The target was a bacterial cold-shock protein: MITGTVKFFNADKGYGFITPESGGGDAFVHISAVERAGMSTLNKDQRVSYEMETDRRGKTSAVNLQAA

The starting antibody Fv, with its heavy and light chains each numbered sequentially, was: VH: QVQLVQSGAEVKKPGASVKVSCKASGYTFTRNLFHWVRQAPGQGLEWMGYINFGNGYTKYNEKFKGKATMTSDTSASTAYMELSSLRSDDTAVYYCARFSPDSVAFLYWGQGTTVTVSS VL: DIVMTQSPSTLSASVGDRVTITCKASQSIDEYLAWYQQKPGKAPKLLISDADILQSGVPSRFSGSGSGTEFTLTISSLQPDDFATYFCQQGFTAIKTFGQGTKLEIK

Here is the predicted structure of the unmutated complex.
Amino acid sequence: MITGTVKFFNADKGYGFITPESGGGDAFVHISAVERAGMSTLNKDQRVSYEMETDRRGKTSAVNLQAA
Amino acid sequence: QVQLVQSGAEVKKPGASVKVSCKASGYTFTRNLFHWVRQAPGQGLEWMGYINFGNGYTKYNEKFKGKATMTSDTSASTAYMELSSLRSDDTAVYYCARFSPDSVAFLYWGQGTTVTVSS
Amino acid sequence: DIVMTQSPSTLSASVGDRVTITCKASQSIDEYLAWYQQKPGKAPKLLISDADILQSGVPSRFSGSGSGTEFTLTISSLQPDDFATYFCQQGFTAIKTFGQGTKLEIK
């Protein structure tokens, strides 16, 4: 699990970014991961833990979100 | 298995209100978004909104703001949707639905509640 | 809102036919597309999630493809049980939207 801080999230556009505490570039997060975690949205500056997953199309995103 | 059981059919007059229930059973999930979808006679599916069972947050399709009110009773594992100021064009089947664990696709559906609004 | 447009609206076909139903999105939805089957008086049944993932218990004659803005549902050899209405649905944004439906009728 990686810990990071939500940079922004726009539920109407369906995505946002998380800044990892360890550095290494912002993590893309799609609303599907938020909804699958039982959350409605993410808020700017919210602290979360997550994993990075590369899908079958080569896109890397944050998954398995949890409150940090 | 997850099951969603809805309340029975309702016949109402214009101007009345109706409250539809959706009781969940099966696995305990931490993921508790209960969605509502309507289908007017001979028409397609229309997403109405959801309630987050864990914290009561709601999101409505703009079309149904002021018409629909979504609530929940966590201790009864039941979601509710109330339709107010009923009109004949509110006649429809109303479904509750939940995502599969692995996607944002509706795997679990209630059996539907027919609401008929007629004079 | 993301508009989902299905074609055709009605399709007449015979048992054994190969049929294809198309769903177009008004903007890219990546792979966040589901397909449902609905019979009269019944709730919709999920067939395919994430554009091409066949759900457990769904016959292998059903398949999905596509990404971005254009998606297809294919039934390789129609069976009597397949005459129903089919809907696509996008899950890309918080507001979920469905296509208007495709009614598959016996010829």
């Amino acid at each position: 699990m990686i810990t990071g801080t939500v940079k922004f999230f726009n539920a109407d556009k369906g995505y946002g970014f998380i800044t990892p505490e360890s550095g290494g570039g912002d993590a893309f997060v799609h609303i599907s991961a938020v909804e699958r975690a039982g959350m409605s949205t993410l808020n700017k500056d919210q602290r979360v833990s997550y994993e990075m997953e590369t899908d079958r199309r080569g896109k890397t995103s944050a998954v398995n979100l949890q409150a940090a | 298995q997850v099951q969603l059981v809805q309340s029975g059919a309702e016949v109402k007059k214009p101007g009345a209100s109706v409250k539809v229930s959706c009781k969940a059973s099966g696995y305990t999930f931490t993921r508790n978004l209960f969605h509502w979808v309507r289908q007017a006679p001979g028409q397609g599916l229309e997403w109405m909104g959801y309630i987050n069972f864990g914290n009561g947050y709601t999101k409505y399709n703009e079309k149904f703001k002021g018409k629909a009110t979504m609530t929940s009773d966590t201790s009864a594992s039941t979601a509710y949707m109330e339709l107010s100021s009923l009109r004949s064009d509110d006649t429809a089947v109303y479904y509750c639905a939940r995502f599969s664990p692995d996607s944002v696709a509706f795997l679990y559906w209630g059996q539907g509640t027919t609401v008929t609004v007629s004079s | 809102d993301i508009v989902m447009t299905q074609s055709p609206s009605t399709l007449s076909a015979s048992v054994g036919d190969r049929v294809t139903i198309t769903c177009k999105a008004s903007q890219s939805i990546d792979e966040y597309l589901a397909w449902y089957q609905q019979k009269p008086g019944k709730a919709p049944k999920l067939l395919i999630s994430d554009a091409d993932i066949l759900q457990s218990g769904v016959p292998s004659r059903f398949s999905g493809s596509g990404s971005g803005t254009e998606f297809t549902l294919t039934i390789s050899s129609l069976q009597p049980d397949d005459f129903a209405t089919y809907f696509c649905q996008q899950g890309f944004t918080a507001i979920k939207t469905f296509g208007q439906g495709t009614k598959l009728e016996i010829k």

All structures and effects on binding were computed, and none was measured by experiment.

## Variant 1: heavy D102G

Heavy D102G was predicted to reduce affinity relative to the starting design. This CDR-H3 aspartate had only grazed target R36, yet the glycine variant could not be placed reliably on the target. Removing a negative charge near the arginine or loosening the loop may have mattered, but so faint a contact did not explain the loss.

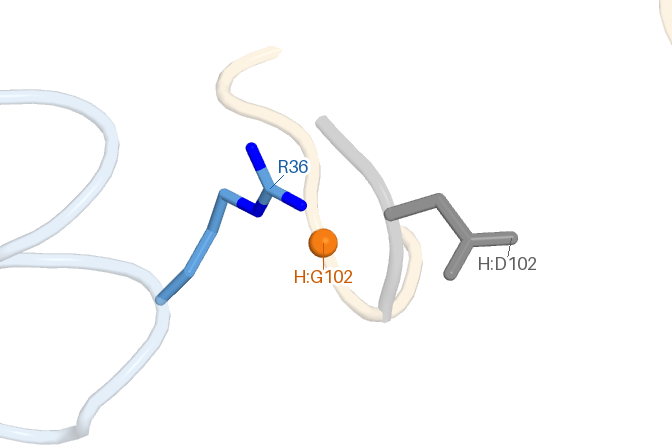
Heavy D102G is overlaid on the earlier pose near target R36, with the old side chain in gray, the new residue in orange and the target residue in blue. Throughout, dashed lines are the polar contacts of just the one model drawn; a bond that most other predictions lack is treated as absent in the text.

## Variant 2: heavy N52H and light F92I

Heavy N52H with light F92I was flagged computationally as a possible affinity loss. Heavy N52 in CDR-H2 had hydrogen-bonded to the backbone of target G38, while light F92 in CDR-L3 lay against target H30 and made a backbone hydrogen bond to it. The variant's binding mode was uncertain, and neither mutation could be blamed alone.

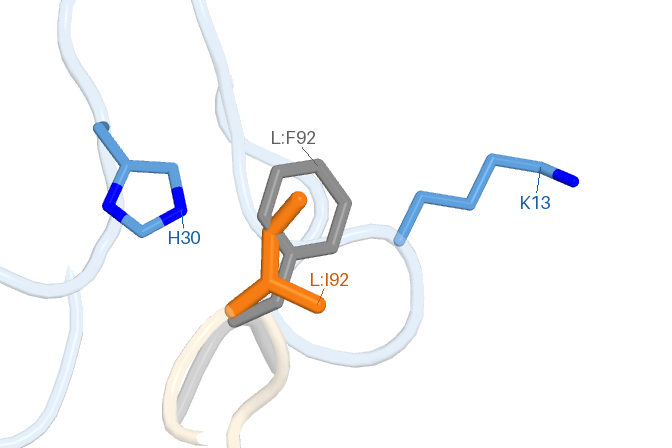
Light F92I is shown with target K13 and H30.

## Variant 3: heavy S103W

Against the running best, the computed outcome of heavy S103W was negative for binding. The CDR-H3 serine had been in marginal contact with target R36. Tryptophan may have been too bulky there, although no dependable model of the complex emerged to show a clash.

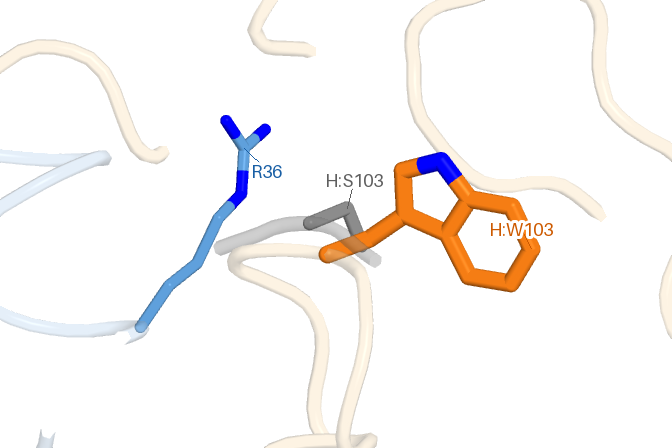
Heavy S103W is shown with target R36.

## Variant 4: heavy Y57L and light D30E

With heavy Y57L and light D30E in place, the target was predicted to be engaged less well than by the running best. Heavy Y57 in CDR-H2 had rested against target S40, and light D30 in CDR-L1 had formed a salt bridge with target K59. Leucine removed the ring and hydroxyl, while glutamate kept the charge but extended its reach. The new contacts were unresolved, leaving the cause open.

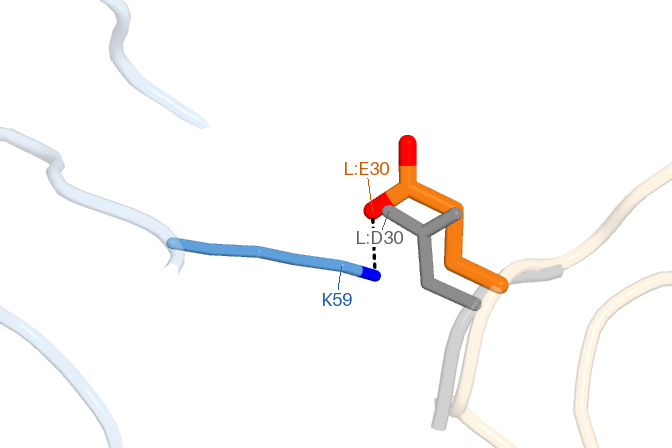
Light D30E is shown with target K59.

## Variant 5: heavy F99K

In the modelled complex, heavy F99K was an affinity-reducing change. The CDR-H3 phenylalanine had packed against target E35. Lysine could in principle pair with that glutamate, but no reliable pose was obtained. Since light K96 already formed a salt bridge with target E35, a second positive charge may have been worth less than the ring.

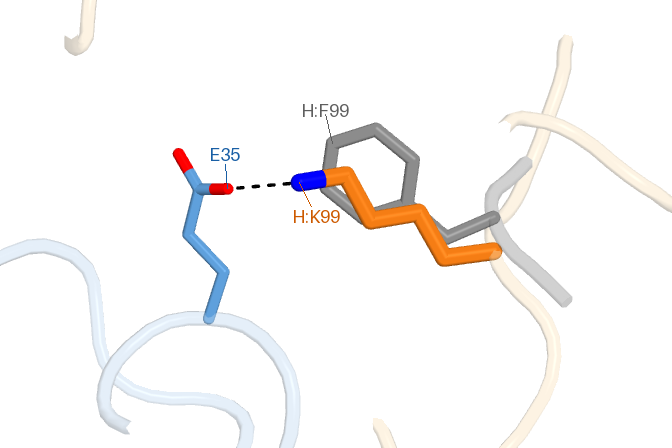
Heavy F99K is shown with target E35.

## Variant 6: light Y32V

The prediction for light Y32V pointed to a loss of affinity. The CDR-L1 tyrosine had hydrogen-bonded to target H30 and packed against target H30 and S32. The variant's placement was uncertain, but a short, nonpolar valine could not supply that side-chain bond and probably lacked the reach for the packing.

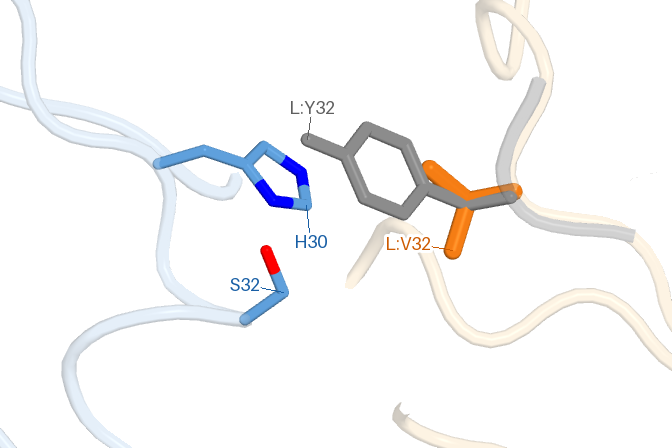
Light Y32V is overlaid on the earlier pose beside target H30 and S32.

## Variant 7: heavy D102E and heavy V104N

Heavy D102E with heavy V104N was computed to be unfavorable for binding, so the starting design remained the running best. In CDR-H3, heavy V104 had packed against target S32 and E35, while heavy D102 only brushed target R36. A polar amide may have suited that packing poorly, but the pose was not trustworthy and the mutations were not tested separately.

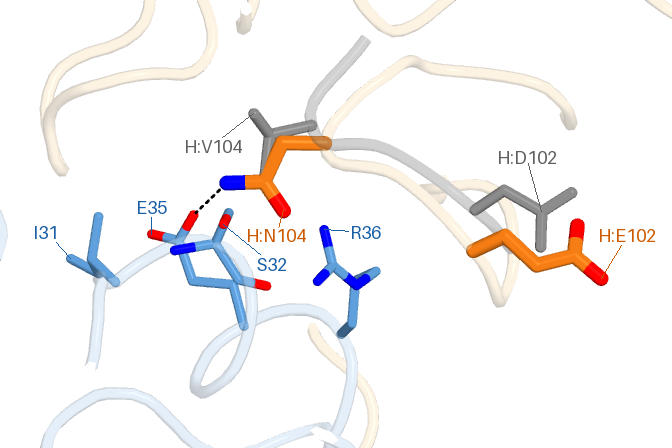
Heavy V104N and D102E are shown with target I31, S32, E35 and R36.

## Variant 8: heavy L33F and light Y32H

With heavy L33F and light Y32H, predicted engagement of the target was far better than for the running best, and both were carried forward. In CDR-H1, heavy L33 had packed only against target E35, whereas phenylalanine also reached target G38, M39 and S40. Light H32 kept the hydrogen bond and packing with target H30 but gave up the packing against target S32. Elsewhere, heavy Y50 gained a hydrogen bond to target S40.

The broader footprint of phenylalanine was a plausible source of the gain, although this pair could not establish that. Histidine, unlike the earlier valine, retained a polar ring, which probably let it stand in for tyrosine.

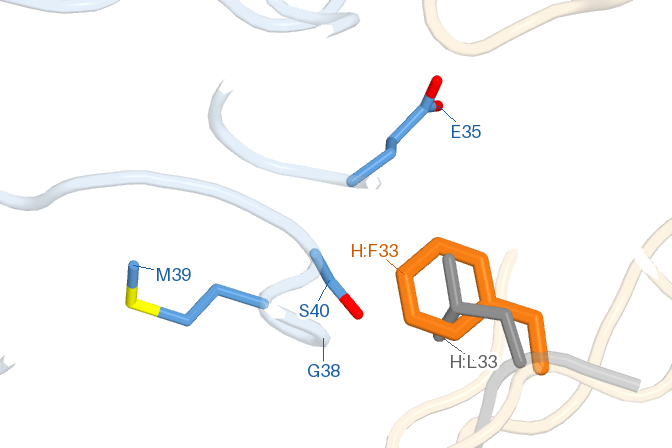
Heavy L33F is shown with target E35, G38, M39 and S40.

## Variant 9: heavy Y57D

Heavy Y57D was modelled as an affinity-enhancing change and joined the running best. Tyrosine had simply rested on target S40. Aspartate kept that contact and added a hydrogen bond, while the bond from heavy Y50 to the same serine disappeared. A short, charged acceptor may have been a better partner for the serine, and the leucine tried in variant 4 had offered no such group.

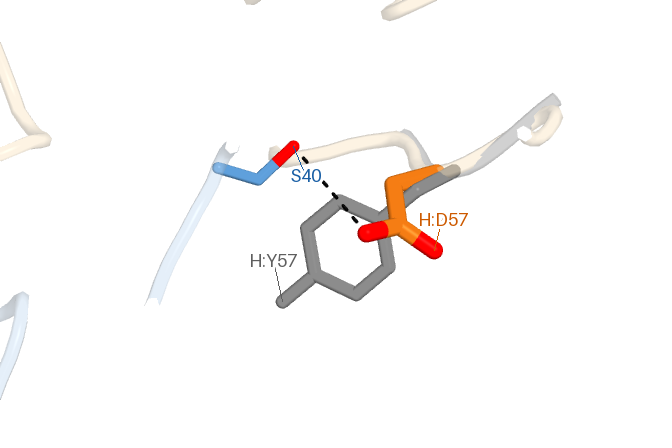
Heavy Y57D is shown with target S40.

## Variant 10: light D50R and light A94G

Light D50R with light A94G was flagged for a large predicted affinity loss. Light D50 in CDR-L2 had lain at the fringe of target R36, R56 and R57, and its replacement stayed near the last two, plausibly causing repulsion between arginines. In CDR-L3, light G94 kept the backbone-to-backbone hydrogen bond with target A11 but lost the packing that alanine had provided.

The interface also shifted. Heavy P101 settled against target S32, E35 and R36, while heavy D57, F99 and V104 lost their packing against target S40, E35 and S32, respectively. Either mutation could have contributed.

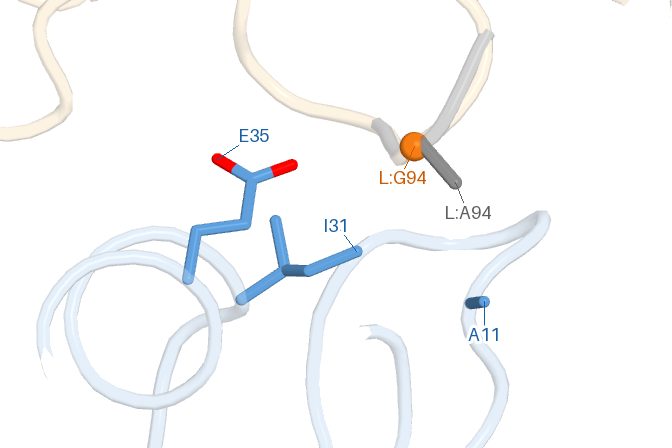
Light A94G is shown with target A11, I31 and E35.

## Variant 11: heavy F29S and light I95T

Compared with the running best, computed binding was essentially flat for heavy F29S with light I95T, and the pair was not kept. Neither phenylalanine nor serine at heavy position 29 in CDR-H1 contacted the target consistently. In CDR-L3, threonine lost only the glancing contact of light I95 with target D12. Both positions appeared peripheral.

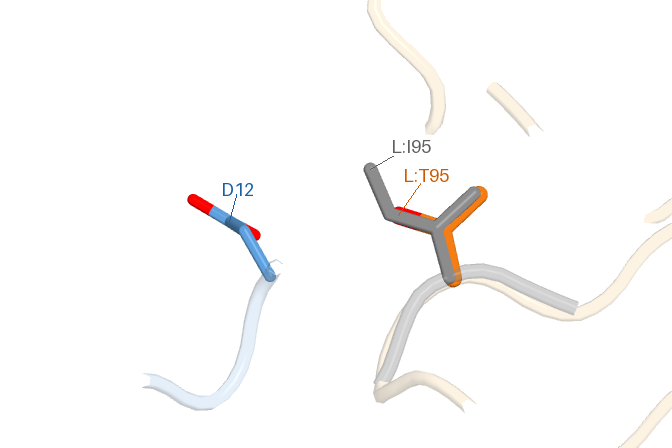
Light I95T is shown with target D12.

## Variant 12: heavy N55E and light K96R

With heavy N55E and light K96R in place, the target was predicted to be bound better than by the running best, and both were retained. Heavy N55 in CDR-H2 had scarcely reached target S40. The longer glutamate hydrogen-bonded to that residue's backbone and packed against target M39, although heavy D57 lost its packing against target S40. In CDR-L3, light R96 preserved the salt bridge to target E35. The new contacts suggested a contribution from glutamate, but one from arginine could not be excluded.

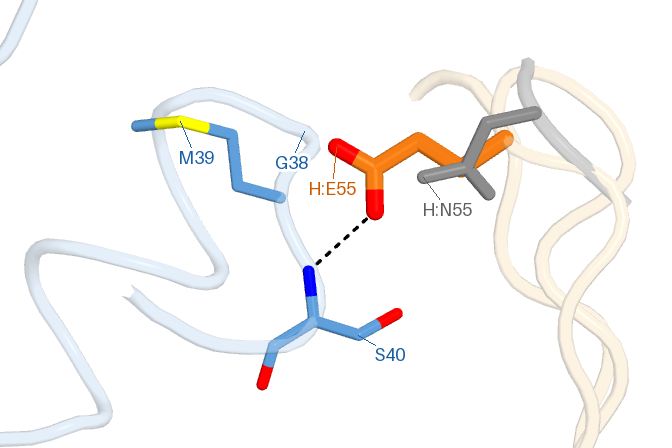
Heavy N55E is shown with target G38, M39 and S40.

## Variant 13: heavy F33L

Heavy F33L, a return to the starting residue, was predicted to reduce affinity. Phenylalanine had covered target E35, G38, M39 and S40, whereas leucine merely grazed the last of these. Heavy N52 also lost its hydrogen bonds to target G38 and S40, and heavy E55 no longer packed against target M39. New packing of heavy V104 against target E35 and a salt bridge from light D50 to target R36 did not compensate. This single mutation isolated a benefit of the ring, which seemed also to support the neighboring CDR-H2 contacts.

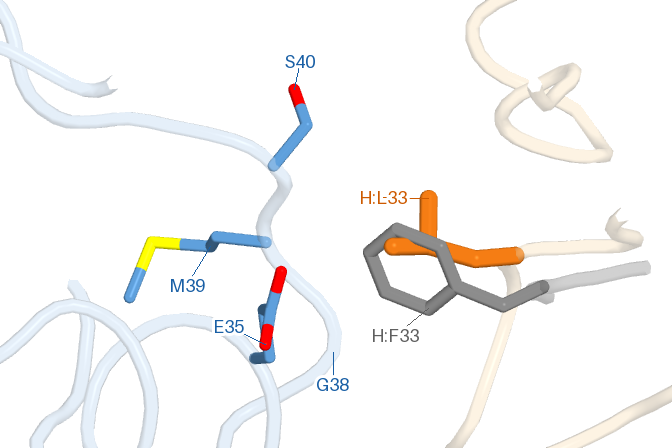
Heavy F33L is shown with target E35, G38, M39 and S40.

## Variant 14: light A94M and light R96N

The calculation flagged light A94M with light R96N as a large affinity loss. Light M94 exchanged alanine's contacts with target A11 for packing against target F8 and a backbone hydrogen bond to target K13. Light N96 hydrogen-bonded to target K13 and Y15, and the salt bridge to target E35 was gone. Heavy Y50 stopped packing against target S40, and heavy E55 lost its contacts with target M39 and S40. The binder appeared to have shifted, perhaps because of the added bulk, the missing charge or both.

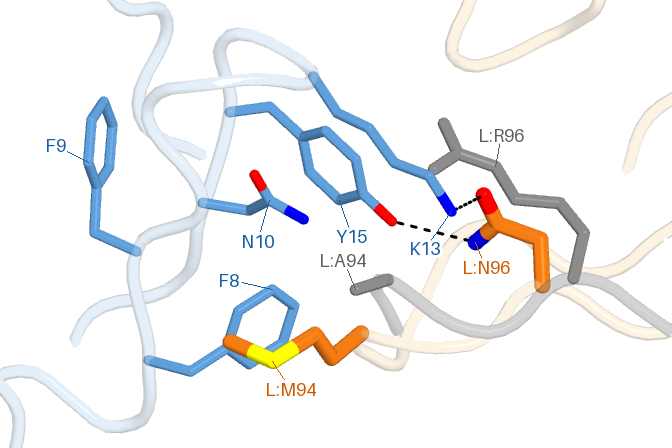
Light A94M and R96N are shown with target F8, F9, N10, K13 and Y15, with the previous binder overlaid on the new pose.

## Variant 15: heavy Y50T and light A94W

Relative to the running best, heavy Y50T with light A94W was computed to be negative for binding. Heavy Y50 in CDR-H2 had leaned on target S40, but the shorter threonine made no lasting contact. Light W94 packed against target A11 and D12 and hydrogen-bonded to the latter, yet lacked alanine's backbone bond to target A11. The salt bridge between heavy K59 and target D12 was also lost. The new contacts apparently did not repay those given up, though the share due to each mutation was unknown.

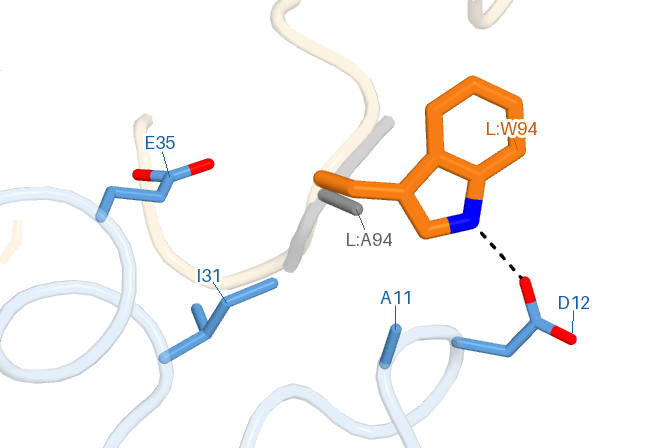
Light A94W is shown with target A11, D12, I31 and E35.

## Final design and target preferences

Variant 12 was the best design overall and was predicted to bind far better than the start, with a confidently modelled interface. It carried heavy L33F, N55E and Y57D together with light Y32H and K96R.

Its sequence was: VH: QVQLVQSGAEVKKPGASVKVSCKASGYTFTRNFFHWVRQAPGQGLEWMGYINFGEGDTKYNEKFKGKATMTSDTSASTAYMELSSLRSDDTAVYYCARFSPDSVAFLYWGQGTTVTVSS VL: DIVMTQSPSTLSASVGDRVTITCKASQSIDEHLAWYQQKPGKAPKLLISDADILQSGVPSRFSGSGSGTEFTLTISSLQPDDFATYFCQQGFTAIRTFGQGTKLEIK

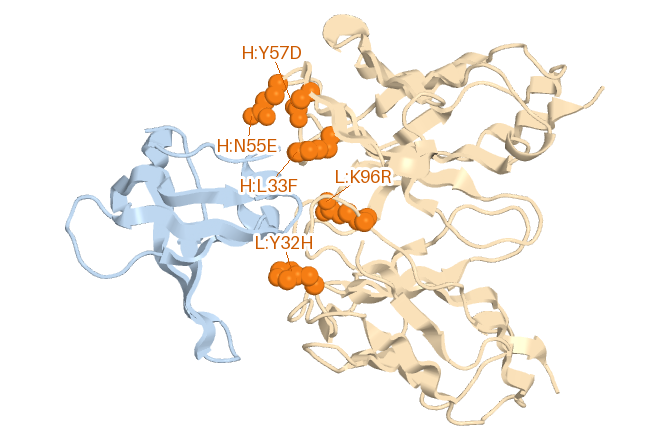
The final complex is shown with the target in pale blue, the binder in pale orange and the side chains that differ from the start as orange spheres.

The predictions favored broad coverage of the target stretch from E35 to S40. Phenylalanine at heavy 33 and a short hydrogen-bond acceptor, aspartate, at heavy 57 had the clearest support, since each was tested alone. Around them, heavy Y50 supplied aromatic packing, and heavy N52 and E55 supplied hydrogen bonds to the target backbone. Target E35 was best met by a ring at heavy 99 and a positive side chain at light 96, with nonpolar heavy V104 against nearby target S32.

Elsewhere, the favored design met target H30 with a hydrogen-bonding ring at light 32 and phenylalanine at light 92, and target A11 with a small alanine at light 94. Salt bridges joined light D30 to target K59, light D52 to target R56 and R57, and heavy K59 to target D12.

The predictions disfavored lysine at heavy 99, glycine at heavy 102, tryptophan at heavy 103 and valine at light 32. On the weaker evidence of paired mutations, they also argued against a positive charge at light 50 near the target's arginines, loss of the charge at light 96, and either shrinking or enlarging light A94.